The target is the serine protease inhibitor from Lentinula edodes.

Target sequence: SLETGRYLIHNGNNIVSRNLAEDRSLNPKRIVLLEPTDKIQLTWIIEKSGDEYILNNRGAPTAHIEDHVFALLIHQEGATKWSIEAVPRHGRNAYIIKGSDGKGWVAPDKAGEQIIYRTLIVGPSEPPTFPLNQVFQIIKLE

Starting minibinder: MREKIEEIIELLKKGVKLLEEGMEAVEKSDESEKDKKYGKAYLNYIKGDFKMYIEILELYLKNN

The two are predicted to dock like this:
């Protein structure tokens, strides 16, 4: 399981984070897929709470709103407590990030687009495999 | 140049602490609940920016 700490989250070769070019309102901010860059690398603060996790990006915890993942700047009491399941068949740092009701994080097809929250697909093999757009690399820093 | 970057990091860390103290002060104020919530949120947004800049600069120093 993950410890409380600082992490990077990736899907494939792309970074998962908030967009650097956000408006400065306090509306919820999109969690997006970003192309890698050597200039900036945004980290997550993951807080373990029992068997669940709060995933914070730039000081804001995340939640699902409809079919997408956002960081909450105002109504932070609405943060989702995520379940994070290791899927070692997909690699040492490979995880599924789940909410309730069988839904979880799904990477969009293209960088720049928002992380989707929808029903997860489980492959039929033993042990199970997952579509790669549901598998995130969560890498502890330090 | 490294020395100046390290000074900037330390200033940003002090700023983080001041922002945390500011949010606490807002919470304890006589303002409406809405004004407290929005005030804390703006300060917290700024704090998130400072932490991001600290991490960017620390990464630069680590890689150079």
């Amino acid at each position: 399981s993950l410890e409380t700490g600082r992490y990077l989250i990736h899907n494939g070769n792309n970074i998962v984070s908030r967009n650097l070019a956000e408006d400065r309102s306090l509306n919820p901010k999109r969690i997006v897929l970003l192309e890698p860059t050597d200039k900036i690398q945004l980290t997550w603060i993951i807080e373990k709470s029992g068997d669940e996790y709060i995933l914070n990006n730039r000081g804001a915890p995340t939640a699902h709103i409809e079919d997408h993942v956002f960081a909450l700047l105002i109504h932070q009491e609405g943060a989702t407590k995520w379940s994070i399941e290791a899927v070692p068949r997909h690699g040492r740092n490979a995880y599924i990030i789940k909410g309730s009701d069988g839904k979880g994080w799904v990477a969009p097809d293209k960088a720049g687009e928002q992380i989707i929250y929808r029903t997860l697909i489980v492959g039929p093999s033993e042990p199970p495999t997952f579509p790669l757009n549901q598998v995130f690399q969560i890498i502890k820093l330090e | 140049m490294r020395e100046k970057i390290e000074e900037i990091i330390e200033l940003l860390k002090k700023g983080v602490k001041l922002l945390e103290e500011g949010m606490e002060a807002v919470e304890k104020s006589d303002e409406s609940e809405k004004d407290k919530k929005y005030g804390k949120a703006y300060l917290n947004y700024i704090k998130g920016d400072f932490k991001m800049y600290i991490e960017i600069l620390e990464l630069y120093l680590k890689n150079n």

All structures and binding outcomes here are computed, not measured.

## Mutant 1: Y45H/I46Y

Q: Relative to the starting binder, would Y45H/I46Y be expected to raise or lower binding?

A: Lower it, most likely. On the binder's second helix, Y45 hydrogen-bonds to target E22 and the D23 backbone and rests against R24, K29 and L73, while binder I46 has no steady partner. The mutant cannot be placed reliably on the target, and neither swap can be blamed alone.

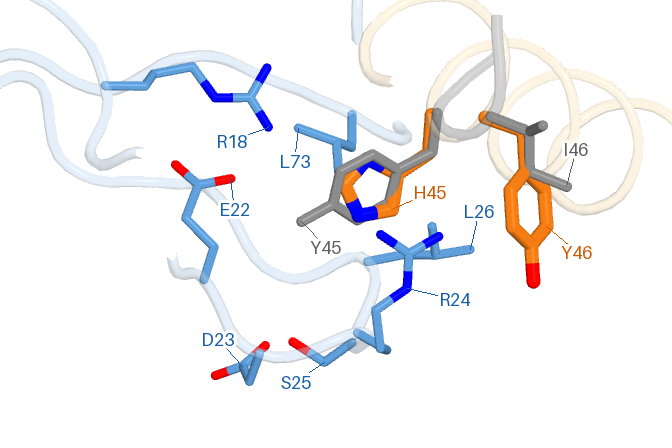
Y45H/I46Y near target E22, D23, R24 and L73, with old side chains gray, new ones orange and target residues blue. These views use one predicted model apiece and draw its polar contacts as dashes; the text counts only contacts that most of the models share.

## Mutant 2: E55H

Q: I'm worried E55H might wreck binding. Should I be?

A: Yes, binding is predicted to worsen. Binder E55 forms a salt bridge with target R6 and a hydrogen bond with T43. No dependable bound structure emerges for histidine, but losing the negative charge beside an arginine is a plausible cost.

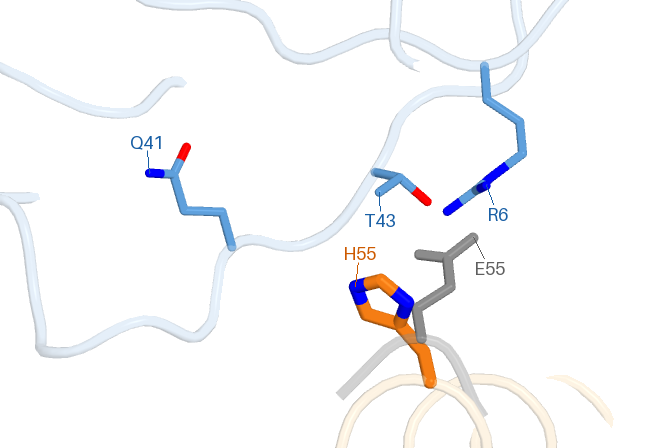
E55H beside target R6, Q41 and T43.

## Mutant 3: I46Y/L59F

Q: Does I46Y/L59F render the binder less effective at binding the target?

A: No, it is predicted to be far more effective, and becomes the best design so far. Binder L59 touches only target Q41, whereas F59 lies across K39, I40 and Q41. Binder Y46 just grazes target R24. The broad phenyl ring may cover its loop better, though the gain belongs to the pair.

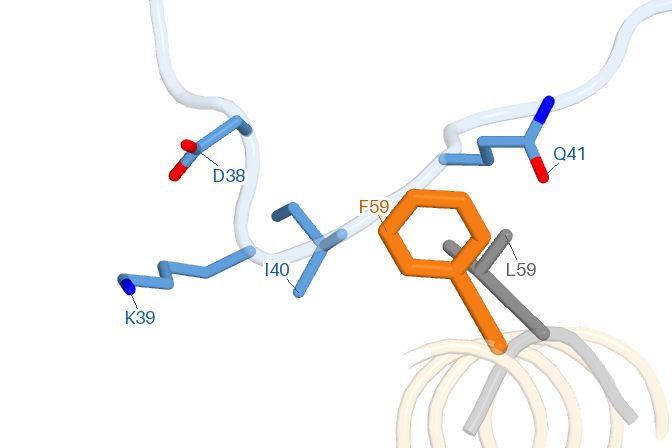
L59F beside target D38, K39, I40 and Q41.

## Mutant 4: Y42L/M52E

Q: Relative to the best design so far, would Y42L/M52E be expected to raise or lower binding?

A: Lower it sharply, by prediction. Binder L42 keeps the tyrosine's contact with target L26. Binder M52 nestles against target L20, L42 and R58, and glutamate gives up L20. Other contacts shift, and binder N44 loses its hydrogen bond to the target's G59 backbone. A charge among leucines may be costly, but neither swap is tested alone.

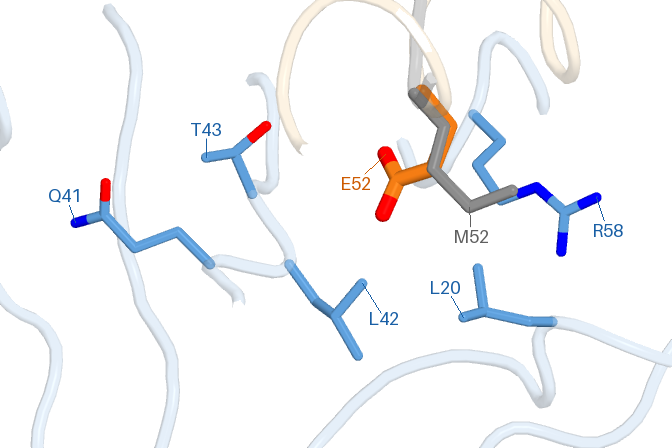
M52E among target L20, L42 and R58.

## Mutant 5: Y38V

Q: Should I worry that Y38V might wreck binding?

A: Yes, binding is predicted to worsen greatly. Binder Y38 spans target L26 and I74, while valine reaches only I74. The binder's N44 hydrogen bond also goes, and F59 leaves target K39 and I40. Valine seems too short to bridge the two hydrophobic side chains.

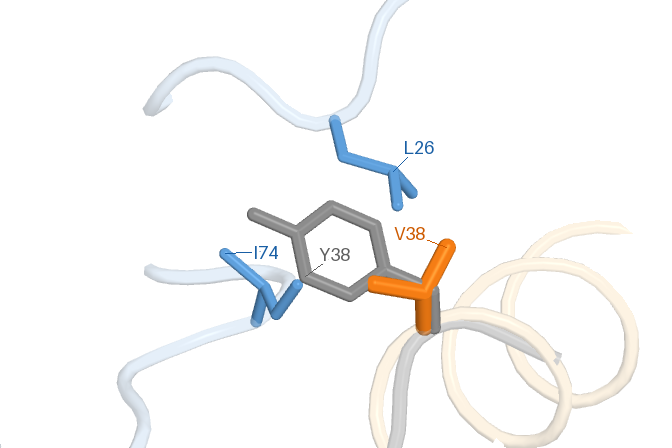
Y38V beside target L26 and I74.

## Mutant 6: F59A

Q: Does F59A make the binder less effective?

A: Yes, far less effective in the prediction. Alanine keeps none of the ring's contacts with target K39, I40 and Q41, and binder E55 loses its salt bridge to target R6. This loop appears to reward a large side chain.

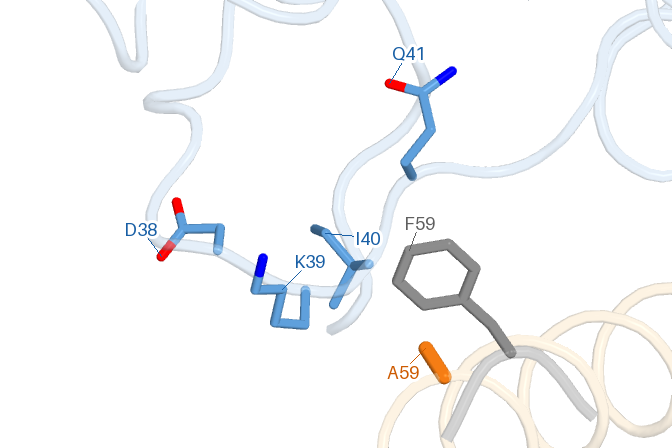
F59A beside target K39, I40 and Q41.

## Mutant 7: Y46I

Q: Would Y46I be expected to raise or lower binding?

A: Lower it, most likely. Both residues merely brush target R24, so direct contacts do not explain the drop, although binder N44 loses its bond to target G59. Because this swap restores the starting residue, it suggests that Y46 contributes to the gain in mutant 3.

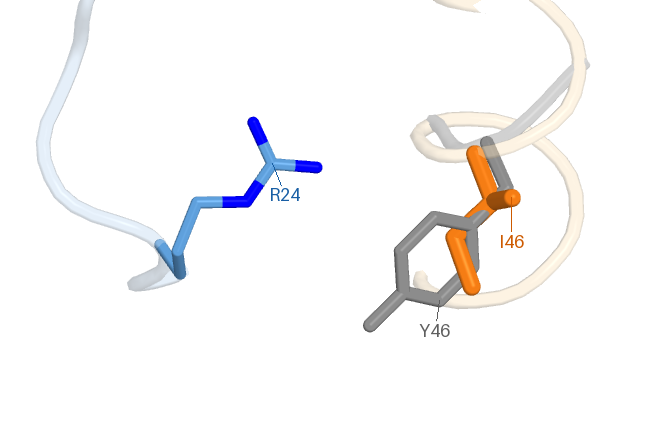
Y46I near target R24.

## Mutant 8: Y46D

Q: I'm worried Y46D might spoil binding. Should I be?

A: No, it is predicted to enhance binding slightly. Aspartate turns a glancing touch on target R24 into a salt bridge, and that charge pairing probably supplies the small gain. The best design so far now carries D46 and F59.

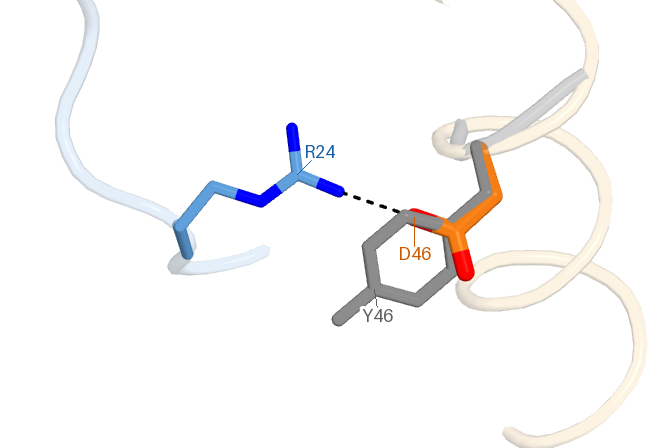
Y46D near target R24.

## Mutant 9: K37M

Q: Does K37M render the binder less effective?

A: Yes, it is modelled as less effective. Binder K37 leans on target I74, hydrogen-bonds to H75 and forms a salt bridge with E77. Methionine only rests against H75, and binder M52 slips off target L20. Any of these losses could matter.

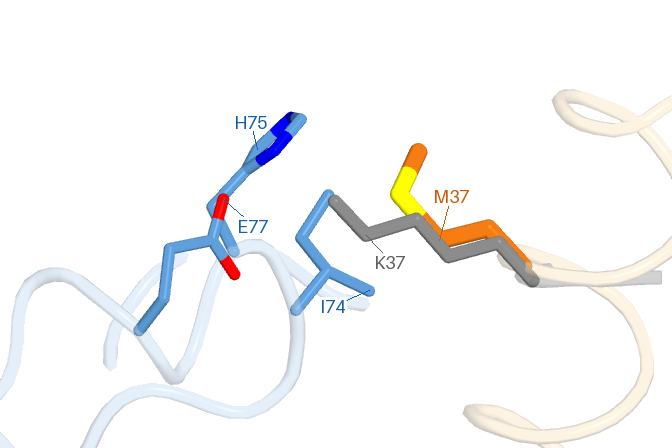
K37M beside target I74, H75 and E77.

## Mutant 10: A41V

Q: Would A41V be expected to strengthen or weaken binding?

A: Weaken it greatly, the prediction says. Binder A41 tucks its methyl group against target L26 and I74. With valine, no trustworthy binding arrangement is found, perhaps because there is no room for a larger side chain.

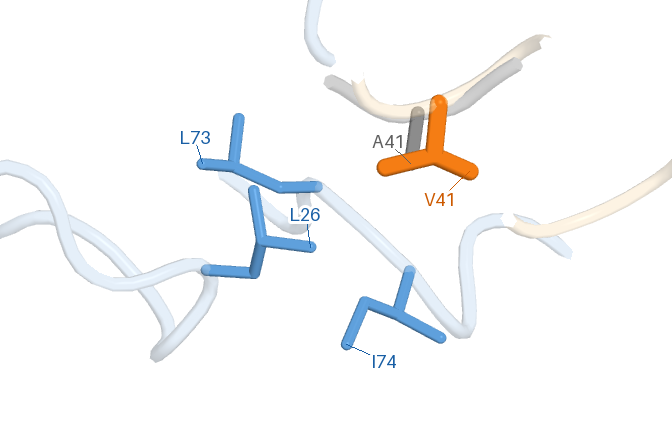
A41V among target L26, L73 and I74.

## Mutant 11: Y42R/Y45W

Q: Should I be concerned that Y42R/Y45W might wreck binding?

A: Yes, predicted binding is far worse. Binder R42 still touches target L26 and gains a hydrogen bond to the R24 backbone, but brings its positive charge close to that arginine. Binder W45 covers more of the loop yet lacks the tyrosine's hydrogen bonds, and D46 loses its salt bridge to target R24. Repulsion, bulk or both may be responsible.

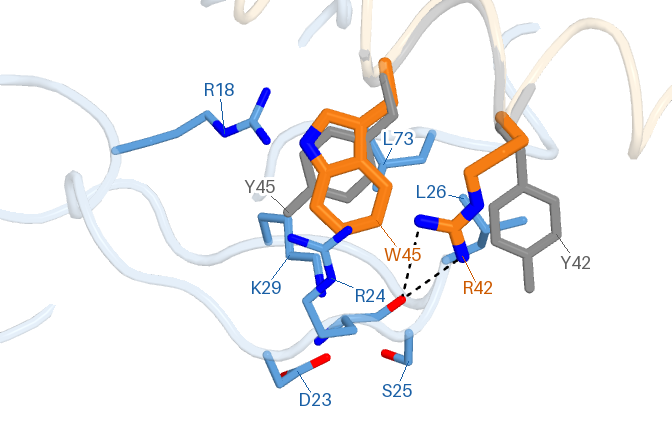
Y42R/Y45W near target R24, S25, L26, K29 and L73.

## Mutant 12: E55K

Q: Does E55K leave the binder less effective?

A: Yes, computed binding is much weaker. The salt bridge with target R6 gives way to two neighboring positive charges, and the hydrogen bond to T43 vanishes. Binder I56 and F59 also shift along the target loop. Together with E55H, this suggests that position 55 needs a negative charge.

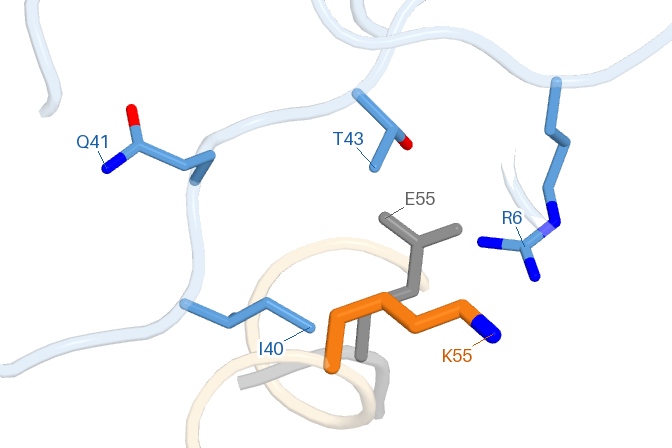
E55K beside target R6, I40, Q41 and T43.

## Mutant 13: K37Y/Y38I

Q: Against the best design so far, would K37Y/Y38I be expected to raise or lower binding?

A: Lower it, most likely by a wide margin. Binder Y37 holds target I74 and H75 but loses E77, while binder I38 keeps target L26 and drops I74. The binder's N44 and F59 lose contacts too. The incomplete bridge echoes Y38V, though the two swaps cannot be separated here.

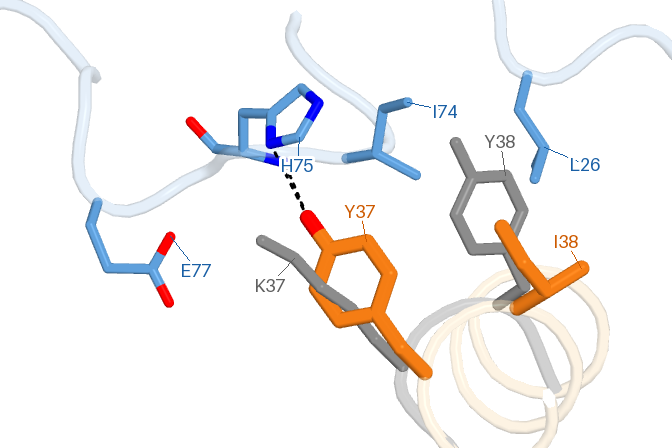
K37Y/Y38I beside target L26, I74, H75 and E77.

## Mutant 14: A41F

Q: I'm worried A41F might ruin binding. Should I be?

A: Yes, a steep decline is predicted. A phenyl ring is added where alanine sits against target L26 and I74, and the binder's placement becomes uncertain. As with valine, crowding is the likely cause.

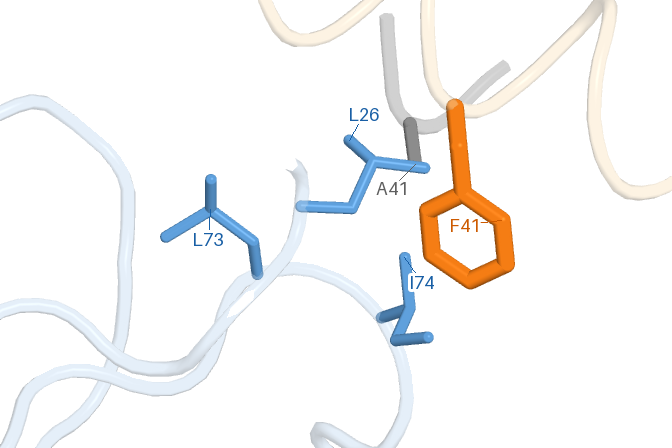
A41F among target L26, L73 and I74.

## Mutant 15: K37Y/Y45W

Q: Does K37Y/Y45W make the binder less effective?

A: Yes, it is expected to be far less effective. The swaps remove the lysine paired with target E77 and the tyrosine bonded to target E22 and D23. The modelled complex is too uncertain to reveal new contacts or single out either swap.

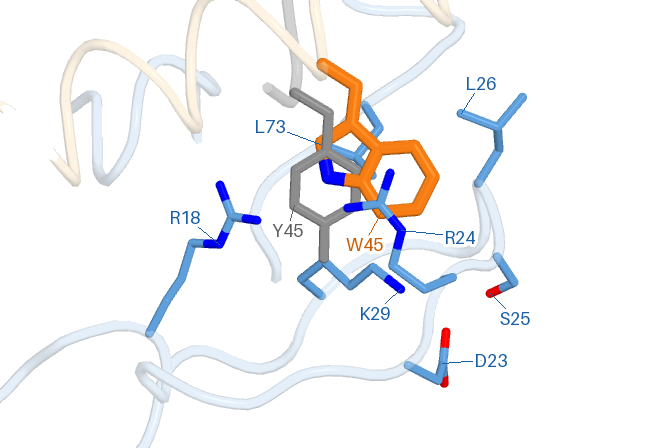
Y45W near target D23, R24, K29 and L73.

## Mutant 16: Y45H

Q: Would Y45H alone be expected to raise or lower binding?

A: Raise it, most likely, and H45 joins D46 and F59 in the best design so far. Histidine stays against target R24 and L73 but gives up K29 and the hydrogen bonds to E22 and D23, so the contacts do not explain the gain. In mutant 1 the same swap accompanies binder Y46 and L59, so its effect may depend on the rest of the helix.

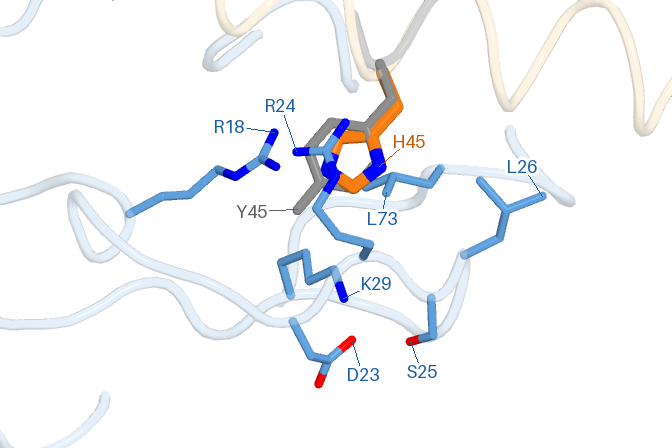
Y45H near target D23, R24, K29 and L73.

## Mutant 17: K37E

Q: Should I worry that K37E might wreck binding?

A: No, predicted binding is about the same, and K37 stays. Glutamate keeps the contact with target I74 but faces E77 with a like charge, and binder N44 loses its bond to target G59. The contacts leave this tolerance unexplained, but it suggests that the E77 salt bridge is dispensable in this design.

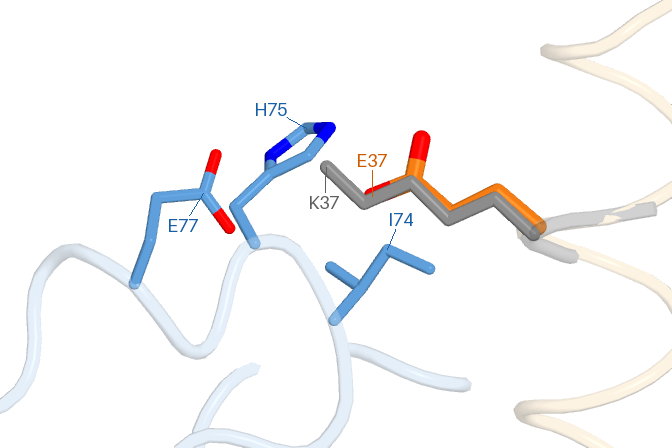
K37E beside target I74, H75 and E77.

## What the target favors

The best design overall is Y45H/I46D/L59F, predicted to bind far better than the start.

Final sequence: MREKIEEIIELLKKGVKLLEEGMEAVEKSDESEKDKKYGKAYLNHDKGDFKMYIEILEFYLKNN

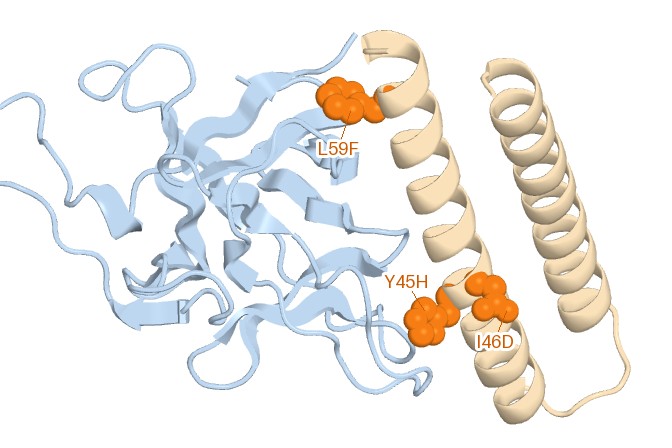
The final complex, with the target pale blue, the binder pale orange and the Y45H/I46D/L59F side chains as orange spheres.

The predictions favor a helix that offers acidic side chains to the target's arginines: binder E55 to R6, D46 to R24, and D49, never varied here, to R24 and R58. They also favor hydrophobic groups of suitable size. Binder Y38 spans target L26 and I74, with a small A41 and Y42 also against L26. Binder M52 meets target L20 and L42, and aromatic F59 covers the target loop from K39 to Q41. Alongside D46 and F59, histidine is preferred to tyrosine at binder position 45.

On the binder, the predictions argue against enlarging A41, shrinking Y38 or F59, and replacing E55 with histidine or lysine. Position 37 tolerates glutamate in the final design, though methionine fares worse in an earlier one. Tryptophan at 45, glutamate at 52, tyrosine at 37, and leucine or arginine at 42 are suspect, but only on the evidence of paired swaps.